# Shaping a nanobody against a chemoreceptor zinc-binding domain

The target was a chemoreceptor zinc-binding domain-containing protein from a Bryobacteraceae bacterium, possibly just one domain of it. The binder was a nanobody of 122 residues.

Target sequence: MDAKVMAKRSELVSMVRRAISSHIRWRAYAQGLVAGVPVTEDKLPVAHTECRFGKWYFGEGMSAFGHLQIFKDIQGPHETLHAVYAQIHELVSRQRLAEAEAKLAQLTAISRTLIEQLELLEAEVGSR

Starting nanobody: EVQLQASGGGLVQAGGSLRLSCAASGSDLIIFSMAWYRQSPGKERELVAKSYLLRLTYADSVKGRFTISNDAAKNTVDLQMNSLKPEDTAVYYCNAKYYRLSGNTLTRGDVWGQGTQVTVSS

This is the structural model for those sequences.
Amino acid sequence: MDAKVMAKRSELVSMVRRAISSHIRWRAYAQGLVAGVPVTEDKLPVAHTECRFGKWYFGEGMSAFGHLQIFKDIQGPHETLHAVYAQIHELVSRQRLAEAEAKLAQLTAISRTLIEQLELLEAEVGSR
Amino acid sequence: EVQLQASGGGLVQAGGSLRLSCAASGSDLIIFSMAWYRQSPGKERELVAKSYLLRLTYADSVKGRFTISNDAAKNTVDLQMNSLKPEDTAVYYCNAKYYRLSGNTLTRGDVWGQGTQVTVSS
């Protein structure tokens, strides 16, 4: 396996591990929002294409790994997590806390799905 | 089963206003895009307004006159149409893109409502 392939795999593993860590924290931030704890500016909602992982995923990640189904399977859960977080933030900003709390269950489920998919991707690519 | 139920539309004089509404029905939906399209006789269907996550997009021809808004808890999207012109006459269609969570399975969907006629007389 040539050095370029090894470097791309190392980059993927690093990006995946950071993505797992950051998206676990997003669950905690959402729980805080529903409980009335404000988030810092760097934790405000952004599009899934604009977060650090998203920029890599739709850029160099897609170029290197976009042919792999296990890589493609990340997109749905990732996009959905950003959508639900933004929905919770909006509902809280309008003082619709009961409805925001109902959305928190959806966020928890999609976060679990995303993390599982990221772990599968890491295992598939990293074991080579 | 996911269905879009649209309401509103009808006949209005130029300068008037109408409000279109579209509601998605179904359990455990996570809607990430809701949009309104329109189609005039002899023309292709065109995007009028779209709500995608936090981003709103409008066709140049309606900017400043139309406002799209959505309610994530009710899974509804509305199109407020002000200062209507005869060229706004068209069949209007709502569209939703969503994920549905069933157990541990996430499935993506794309659904269209039935068209509703908007007619603006001079």

The site was largely helical, centred on the target's Gly76 to Gln87, with a loop around Pro45 and Ala47 alongside. All three binding loops of the starting nanobody (CDR1, CDR2 and CDR3) reached it, as did part of the framework. Residues are numbered sequentially along each chain, without an antibody numbering scheme.

All structures and outcomes here were computed, and none was tested in the laboratory. Each round made substitutions in the current lead, the best nanobody up to that point, and was judged against it.

## Round 1: position 106

Phenylalanine in place of Leu106, in CDR3, greatly improved predicted binding. Leucine had rested against the target's Gly76 and Pro77. The ring kept those contacts and extended to Thr80, Ile110 and Thr113, while the binder's Asn104 gained a hydrogen bond to the target's Thr113. Glycine leaves a helix surface exposed, and a broad nonpolar side chain probably covered this patch more fully. The variant became the current lead.

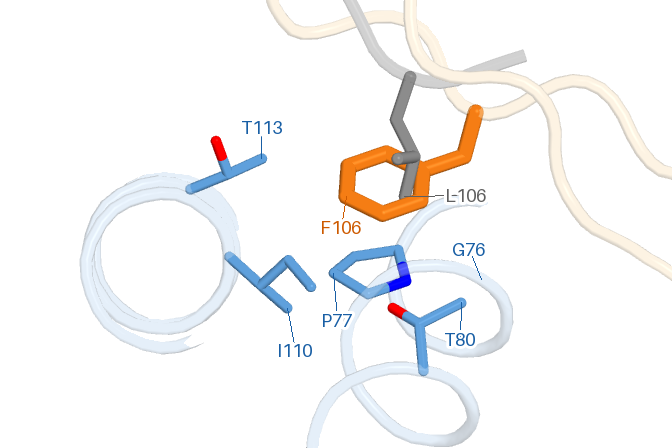
Phenylalanine (new, orange) in place of Leu106 (old, gray), with the target's Gly76, Pro77, Thr80, Ile110 and Thr113 in blue. Each close-up shows one of several predicted models, with close polar atoms joined by dashes; only those that persist from model to model count as bonds in the text.

## Round 2: positions 33, 54, 105 and 106

This round put arginine in place of Ser33, glycine in place of Leu54, aspartate in place of Thr105 and leucine in place of Phe106. The modelled interaction became much weaker, and the set was dropped.

The nanobody could no longer be placed reliably on the target. Of the replaced residues, only Phe106 had made substantial contact, so losing its ring was a plausible cause, though the other substitutions may have contributed.

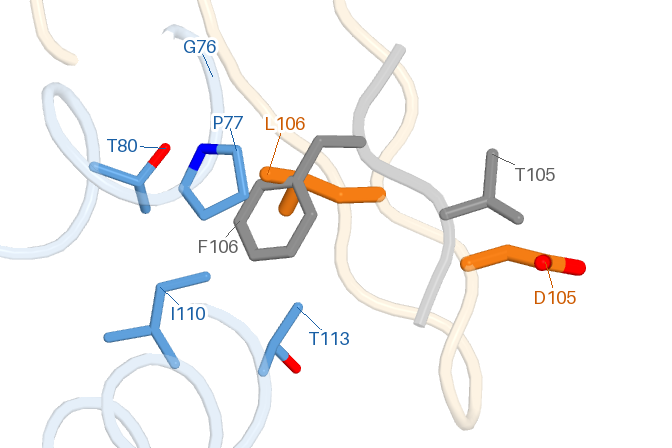
Leucine in place of Phe106 and aspartate in place of Thr105, with the target's Gly76, Pro77, Thr80, Ile110 and Thr113.

## Round 3: positions 32, 53, 55 and 106

With histidine in place of Phe32, glutamine in place of Leu53, glycine in place of Arg55 and isoleucine in place of Phe106, predicted binding was sharply reduced.

The new complex was too uncertain for its contacts to be read. Previously, Phe32 had lain against the target's Glu79, and Leu53 against its Ala47 and Ala83. Disturbing nonpolar contacts in all three loops at once may have been too much. The lead stood.

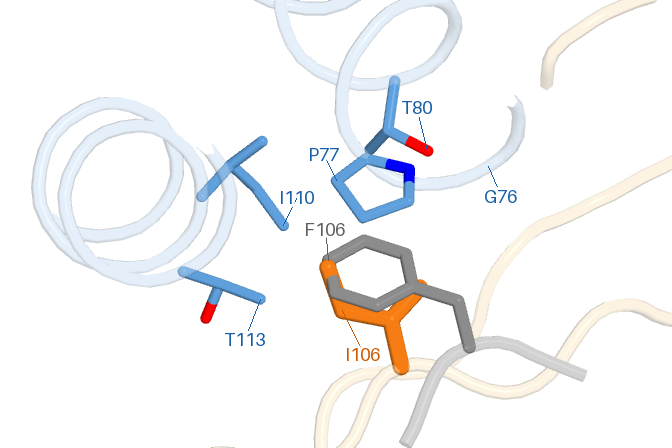
Isoleucine in place of Phe106, with the target's Gly76, Pro77, Thr80, Ile110 and Thr113.

## Round 4: position 32

Valine in place of Phe32, in CDR1, strengthened the modelled interaction and was carried forward. Both side chains leaned on the target's Glu79, and the binder's Leu101 actually lost contact with the target's Ile110, so the contacts did not explain the gain. A compact side chain may simply have fitted more easily.

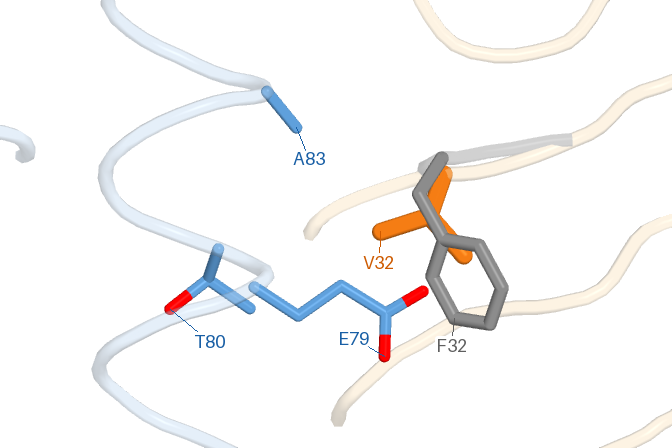
Valine in place of Phe32, beside the target's Glu79, Thr80 and Ala83.

## Round 5: position 33

Predicted binding was essentially unchanged with aspartate in place of Ser33. Neither residue made lasting contact from this CDR1 position, so the added charge apparently had little to act on. Serine stayed.

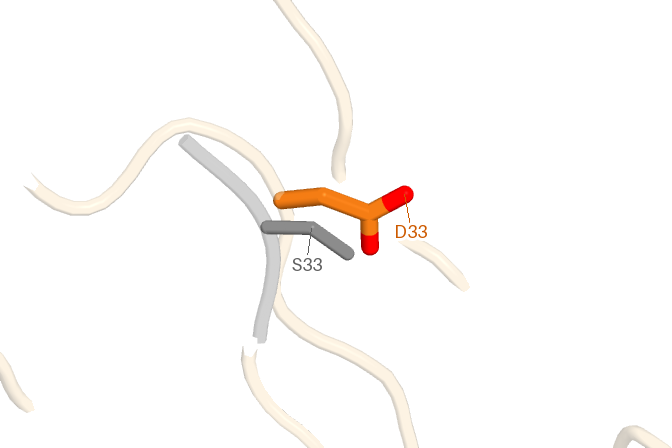
Aspartate in place of Ser33, with no target residue near enough to be drawn.

## Round 6: positions 31, 53, 99 and 106

Valine in place of Ile31, isoleucine in place of Leu53, isoleucine in place of Tyr99 and leucine in place of Phe106 together reduced predicted binding.

In CDR3, Tyr99 had covered the target's Gly76, Glu79 and Thr80 and hydrogen-bonded to Glu79. Isoleucine, lacking both ring and hydroxyl, touched only Thr80. Leucine at 106 retained just the target's Pro77 and Thr113. The reduced CDR3 coverage was a likely cause, although no substitution was isolated. The set was discarded.

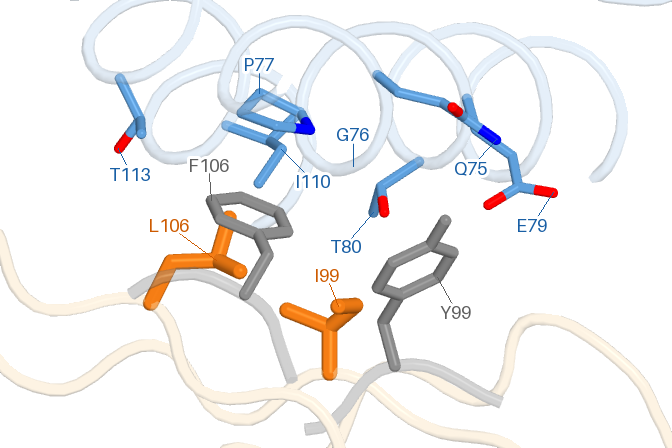
Leucine in place of Phe106 and isoleucine in place of Tyr99, with target residues including Gly76, Pro77, Glu79 and Thr80.

## Round 7: position 31

Glutamine in place of Ile31, in CDR1, made the modelled interaction far weaker and was not kept. The hydrogen bond to the target's Gln87 survived, as a backbone bond can when a side chain changes. Elsewhere, the binder's Ala72 lost its backbone hydrogen bond to the target's Lys103, and its Asn104 stopped nestling against the target's Thr113. A nonpolar residue at 31 may support the loop's shape from within.

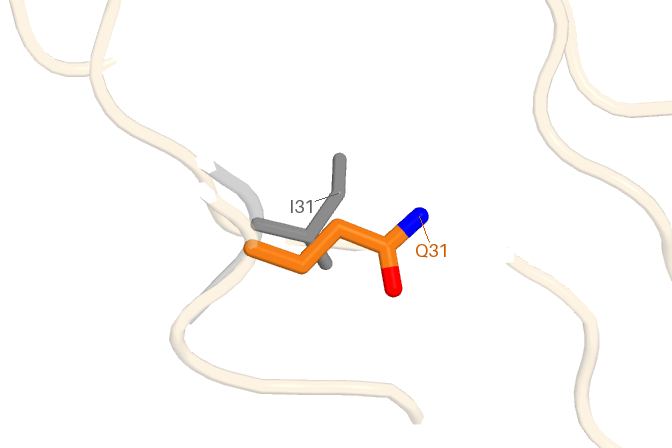
Glutamine in place of Ile31, with no target residue close enough to appear.

## Round 8: positions 32, 54, 99 and 108

The substitutions were serine in place of Val32, arginine in place of Leu54, phenylalanine in place of Tyr99 and asparagine in place of Arg108. Predicted binding fell steeply, leaving the lead as it was.

The target's Glu79 lost its hydrogen bonds from the binder's Tyr52 and Tyr99 and its salt bridge with Arg108, and Ser32 only grazed it. New salt bridges joined the binder's Arg54 and Lys97 to the target's Glu90 and Glu79, respectively. These apparently could not make up for the losses, perhaps because water competes well for surface charges.

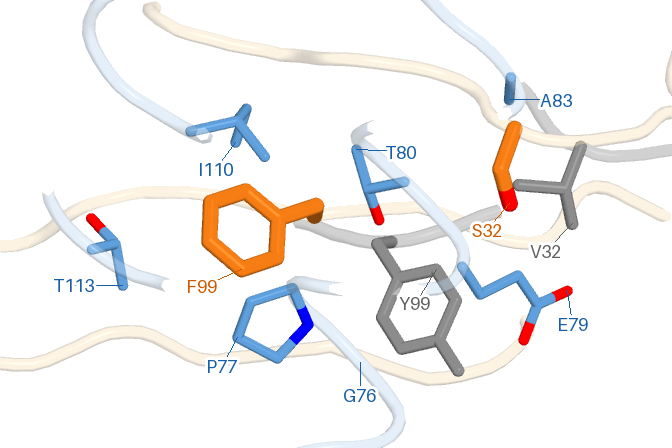
Phenylalanine in place of Tyr99 and serine in place of Val32, with target residues including Gly76, Glu79, Thr80 and Ala83.

## Round 9: positions 28, 31, 56 and 106

Asparagine in place of Asp28, valine in place of Ile31, isoleucine in place of Leu56 and methionine in place of Phe106 improved predicted binding. All four passed into the current lead.

Positions 28 and 56 had no persistent target contact, and Val31 preserved the backbone bond to the target's Gln87. Methionine, nonpolar but flexible, still covered the target's Gly76, Pro77 and Thr80, giving up Ile110 and Thr113. The binder's Leu29 gained a backbone hydrogen bond to the target's Gln106, and its Leu101 reached the target's Ala109. Other contacts disappeared, including the salt bridge from the binder's Arg108 to the target's Glu79. No single substitution could be credited.

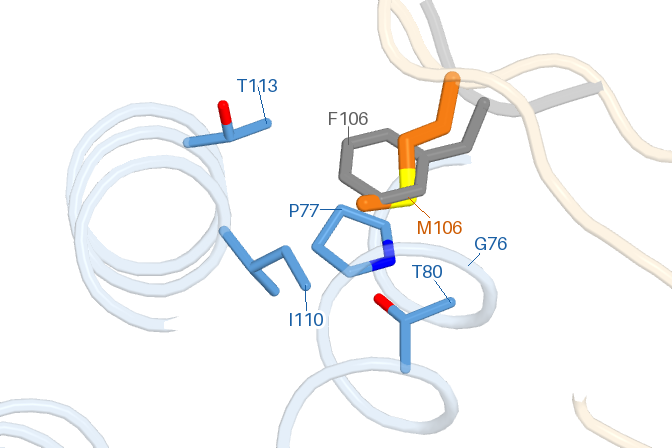
Methionine in place of Phe106, with the target's Gly76, Pro77, Thr80, Ile110 and Thr113.

## Round 10: position 99

With proline in place of Tyr99, the modelled interaction weakened greatly. The position kept contact with the target's Thr80 but lost Gly76 and Glu79, hydrogen bond included. Proline has no hydrogen-bond donor and restricts the backbone, so it may also have distorted CDR3, whose Met106 lost contact with the target's Thr80. Tyrosine was retained.

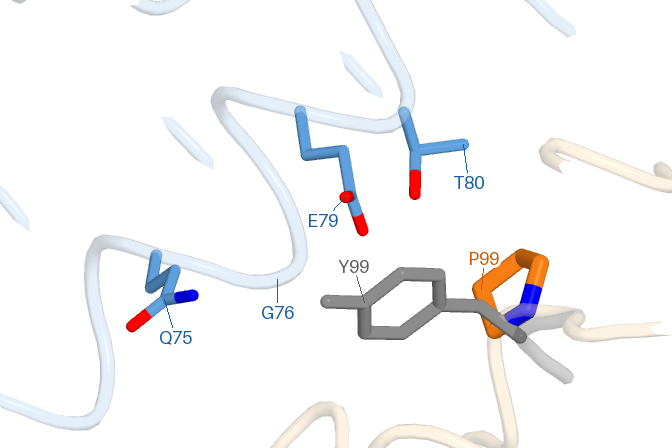
Proline in place of Tyr99, with the target's Gln75, Gly76, Glu79 and Thr80.

## Round 11: position 32

Tyrosine in place of Val32 caused a large drop in predicted binding, so valine stayed. Where valine had touched the target's Glu79, tyrosine found no stable partner. CDR2 lost contacts with the target's Pro45, Val46 and Ala47, and the binder's Asp71 came near the similarly charged Glu99 of the target. Together with round 4, this suggested that a bulky ring here shifted the nanobody from its preferred seating.

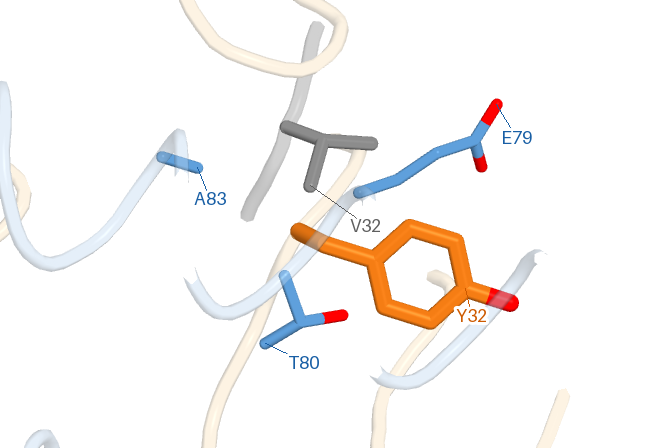
Tyrosine in place of Val32, with the target's Glu79, Thr80 and Ala83.

## Round 12: position 101

Tyrosine in place of Leu101, in CDR3, left the modelled interaction about as strong as before. Leucine's nonpolar contacts with the target's Ala109 and Ile110 gave way to a hydrogen bond to the Ile110 backbone and contact with Thr113. The binder's Arg108 also regained its salt bridge. Gains and losses seemed to balance, and leucine remained.

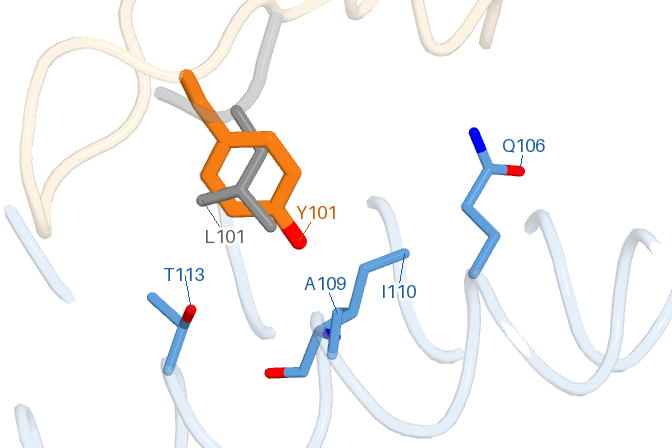
Tyrosine in place of Leu101, with the target's Gln106, Ala109, Ile110 and Thr113.

## Round 13: position 104

Glycine in place of Asn104, in CDR3, made no appreciable difference to predicted binding and was not adopted. Asparagine had hydrogen-bonded to the target's Thr113 and Glu116, with a backbone bond to Gln117, whereas glycine merely brushed Thr113 and Gln117. Those bonds were perhaps worth little more than the bonds to water they displaced.

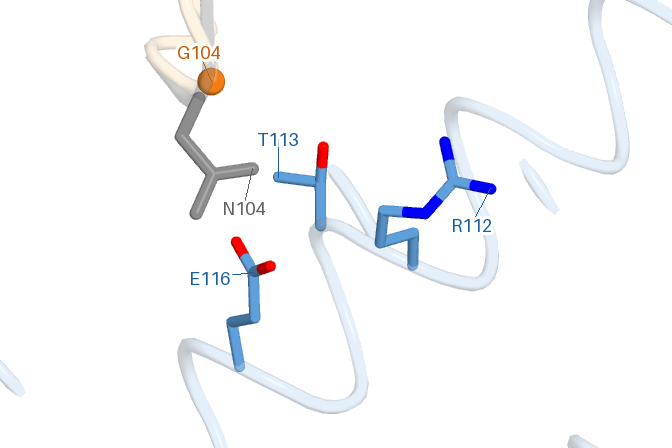
Glycine in place of Asn104, with the target's Arg112, Thr113 and Glu116.

## Round 14: position 31

Predicted binding was reduced by threonine in place of Val31. The backbone bond to the target's Gln87 persisted, but those from the binder's Leu29 and Ala72 to the target's Gln106 and Lys103 were lost. Threonine is nearly valine's shape, with a hydroxyl replacing a methyl, so polarity was the likely problem, as with glutamine in round 7. Valine was kept.

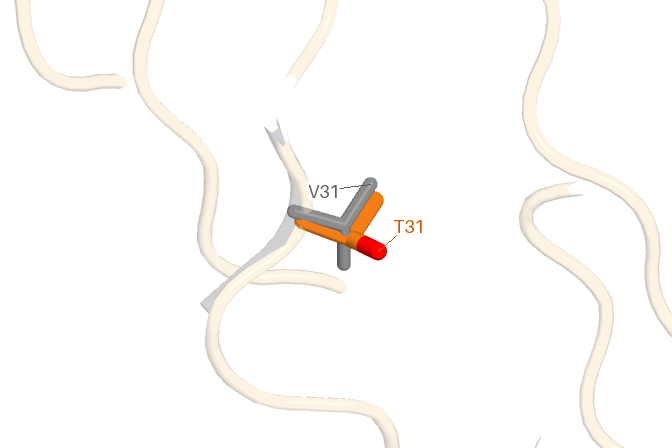
Threonine in place of Val31, with no target residue within drawing range.

## Round 15: position 29

With isoleucine in place of Leu29, in CDR1, the modelled interaction held roughly level. The backbone hydrogen bond to the target's Gln106 faded to a glancing contact, while the binder's Ile30 regained the target's Val84. One change may have offset the other, and the lead kept leucine.

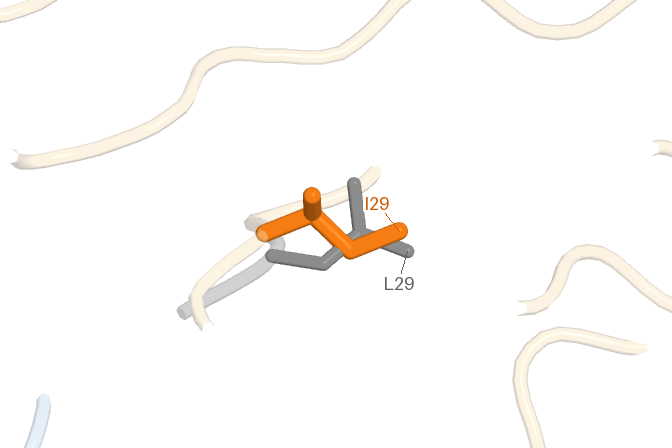
Isoleucine in place of Leu29, with no target residue near enough to show.

## Round 16: positions 29, 31, 32 and 104

Combining phenylalanine in place of Leu29, isoleucine in place of Val31, isoleucine in place of Val32 and glutamate in place of Asn104 weakened the modelled interaction.

Positions 31 and 32 kept their contacts, but position 29 lost its backbone bond to the target's Gln106, and the binder's Tyr99 slipped off the target's Thr80. Glutamate gave up asparagine's hydrogen bonds and set a negative charge beside the target's Glu116. Repulsion was a reasonable suspect, though it was not tested alone. The set was dropped.

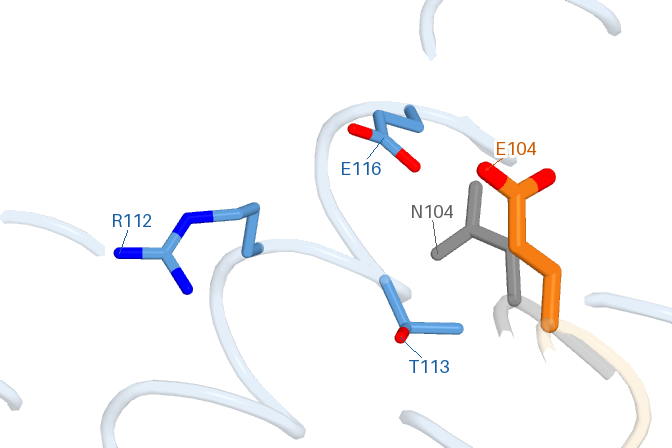
Glutamate in place of Asn104, with the target's Arg112, Thr113 and Glu116.

## Round 17: position 104

Tyrosine in place of Asn104 left predicted binding practically unchanged. The ring lay against the target's Thr113 and Glu116 instead of hydrogen-bonding to them. Given the result with glycine, this position seemed to accept uncharged residues of very different sizes. Asparagine stayed.

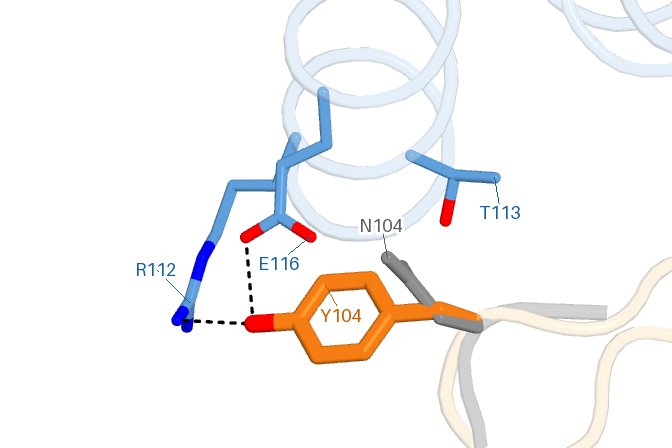
Tyrosine in place of Asn104, with the target's Arg112, Thr113 and Glu116.

## The resulting design

The best design overall came from round 9. It carried asparagine in place of Asp28, valine in place of both Ile31 and Phe32, isoleucine in place of Leu56 and methionine in place of Leu106. Its predicted binding was greatly improved over the start, and its interface was modelled with confidence.

Final nanobody: EVQLQASGGGLVQAGGSLRLSCAASGSNLIVVSMAWYRQSPGKERELVAKSYLLRITYADSVKGRFTISNDAAKNTVDLQMNSLKPEDTAVYYCNAKYYRLSGNTMTRGDVWGQGTQVTVSS

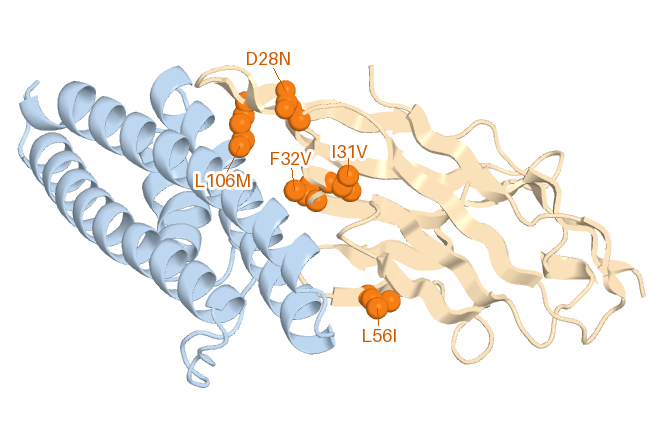
The whole final complex, with the target pale blue, the binder pale orange and side chains differing from the start as orange spheres.

## What this target wants from a binder

The predictions favored an interface built around the target's Gly76, Pro77, Glu79 and Thr80. Tyrosine suited binder position 99, covering that surface and joining the binder's Tyr52 in hydrogen-bonding to Glu79. Position 106 did best with a nonpolar side chain that reached Thr80: phenylalanine on direct evidence, methionine as part of a combination. CDR1 favored compact valine at 32 and nonpolar valine or isoleucine at 31. Around this core, the binder's Leu53 and Leu54 met the target's Pro45 to Ala47 loop, and framework residues 71 to 73 added contacts, although neither group was tested in isolation.

The predictions disfavored polar residues at binder position 31, aromatic rings at 32, proline at 99 and, less certainly, other replacements for Tyr99 or a negative charge at 104. Single substitutions at 29, 33, 101 and 104 changed little, even when hydrogen bonds came or went, so these positions appeared to offer the most freedom.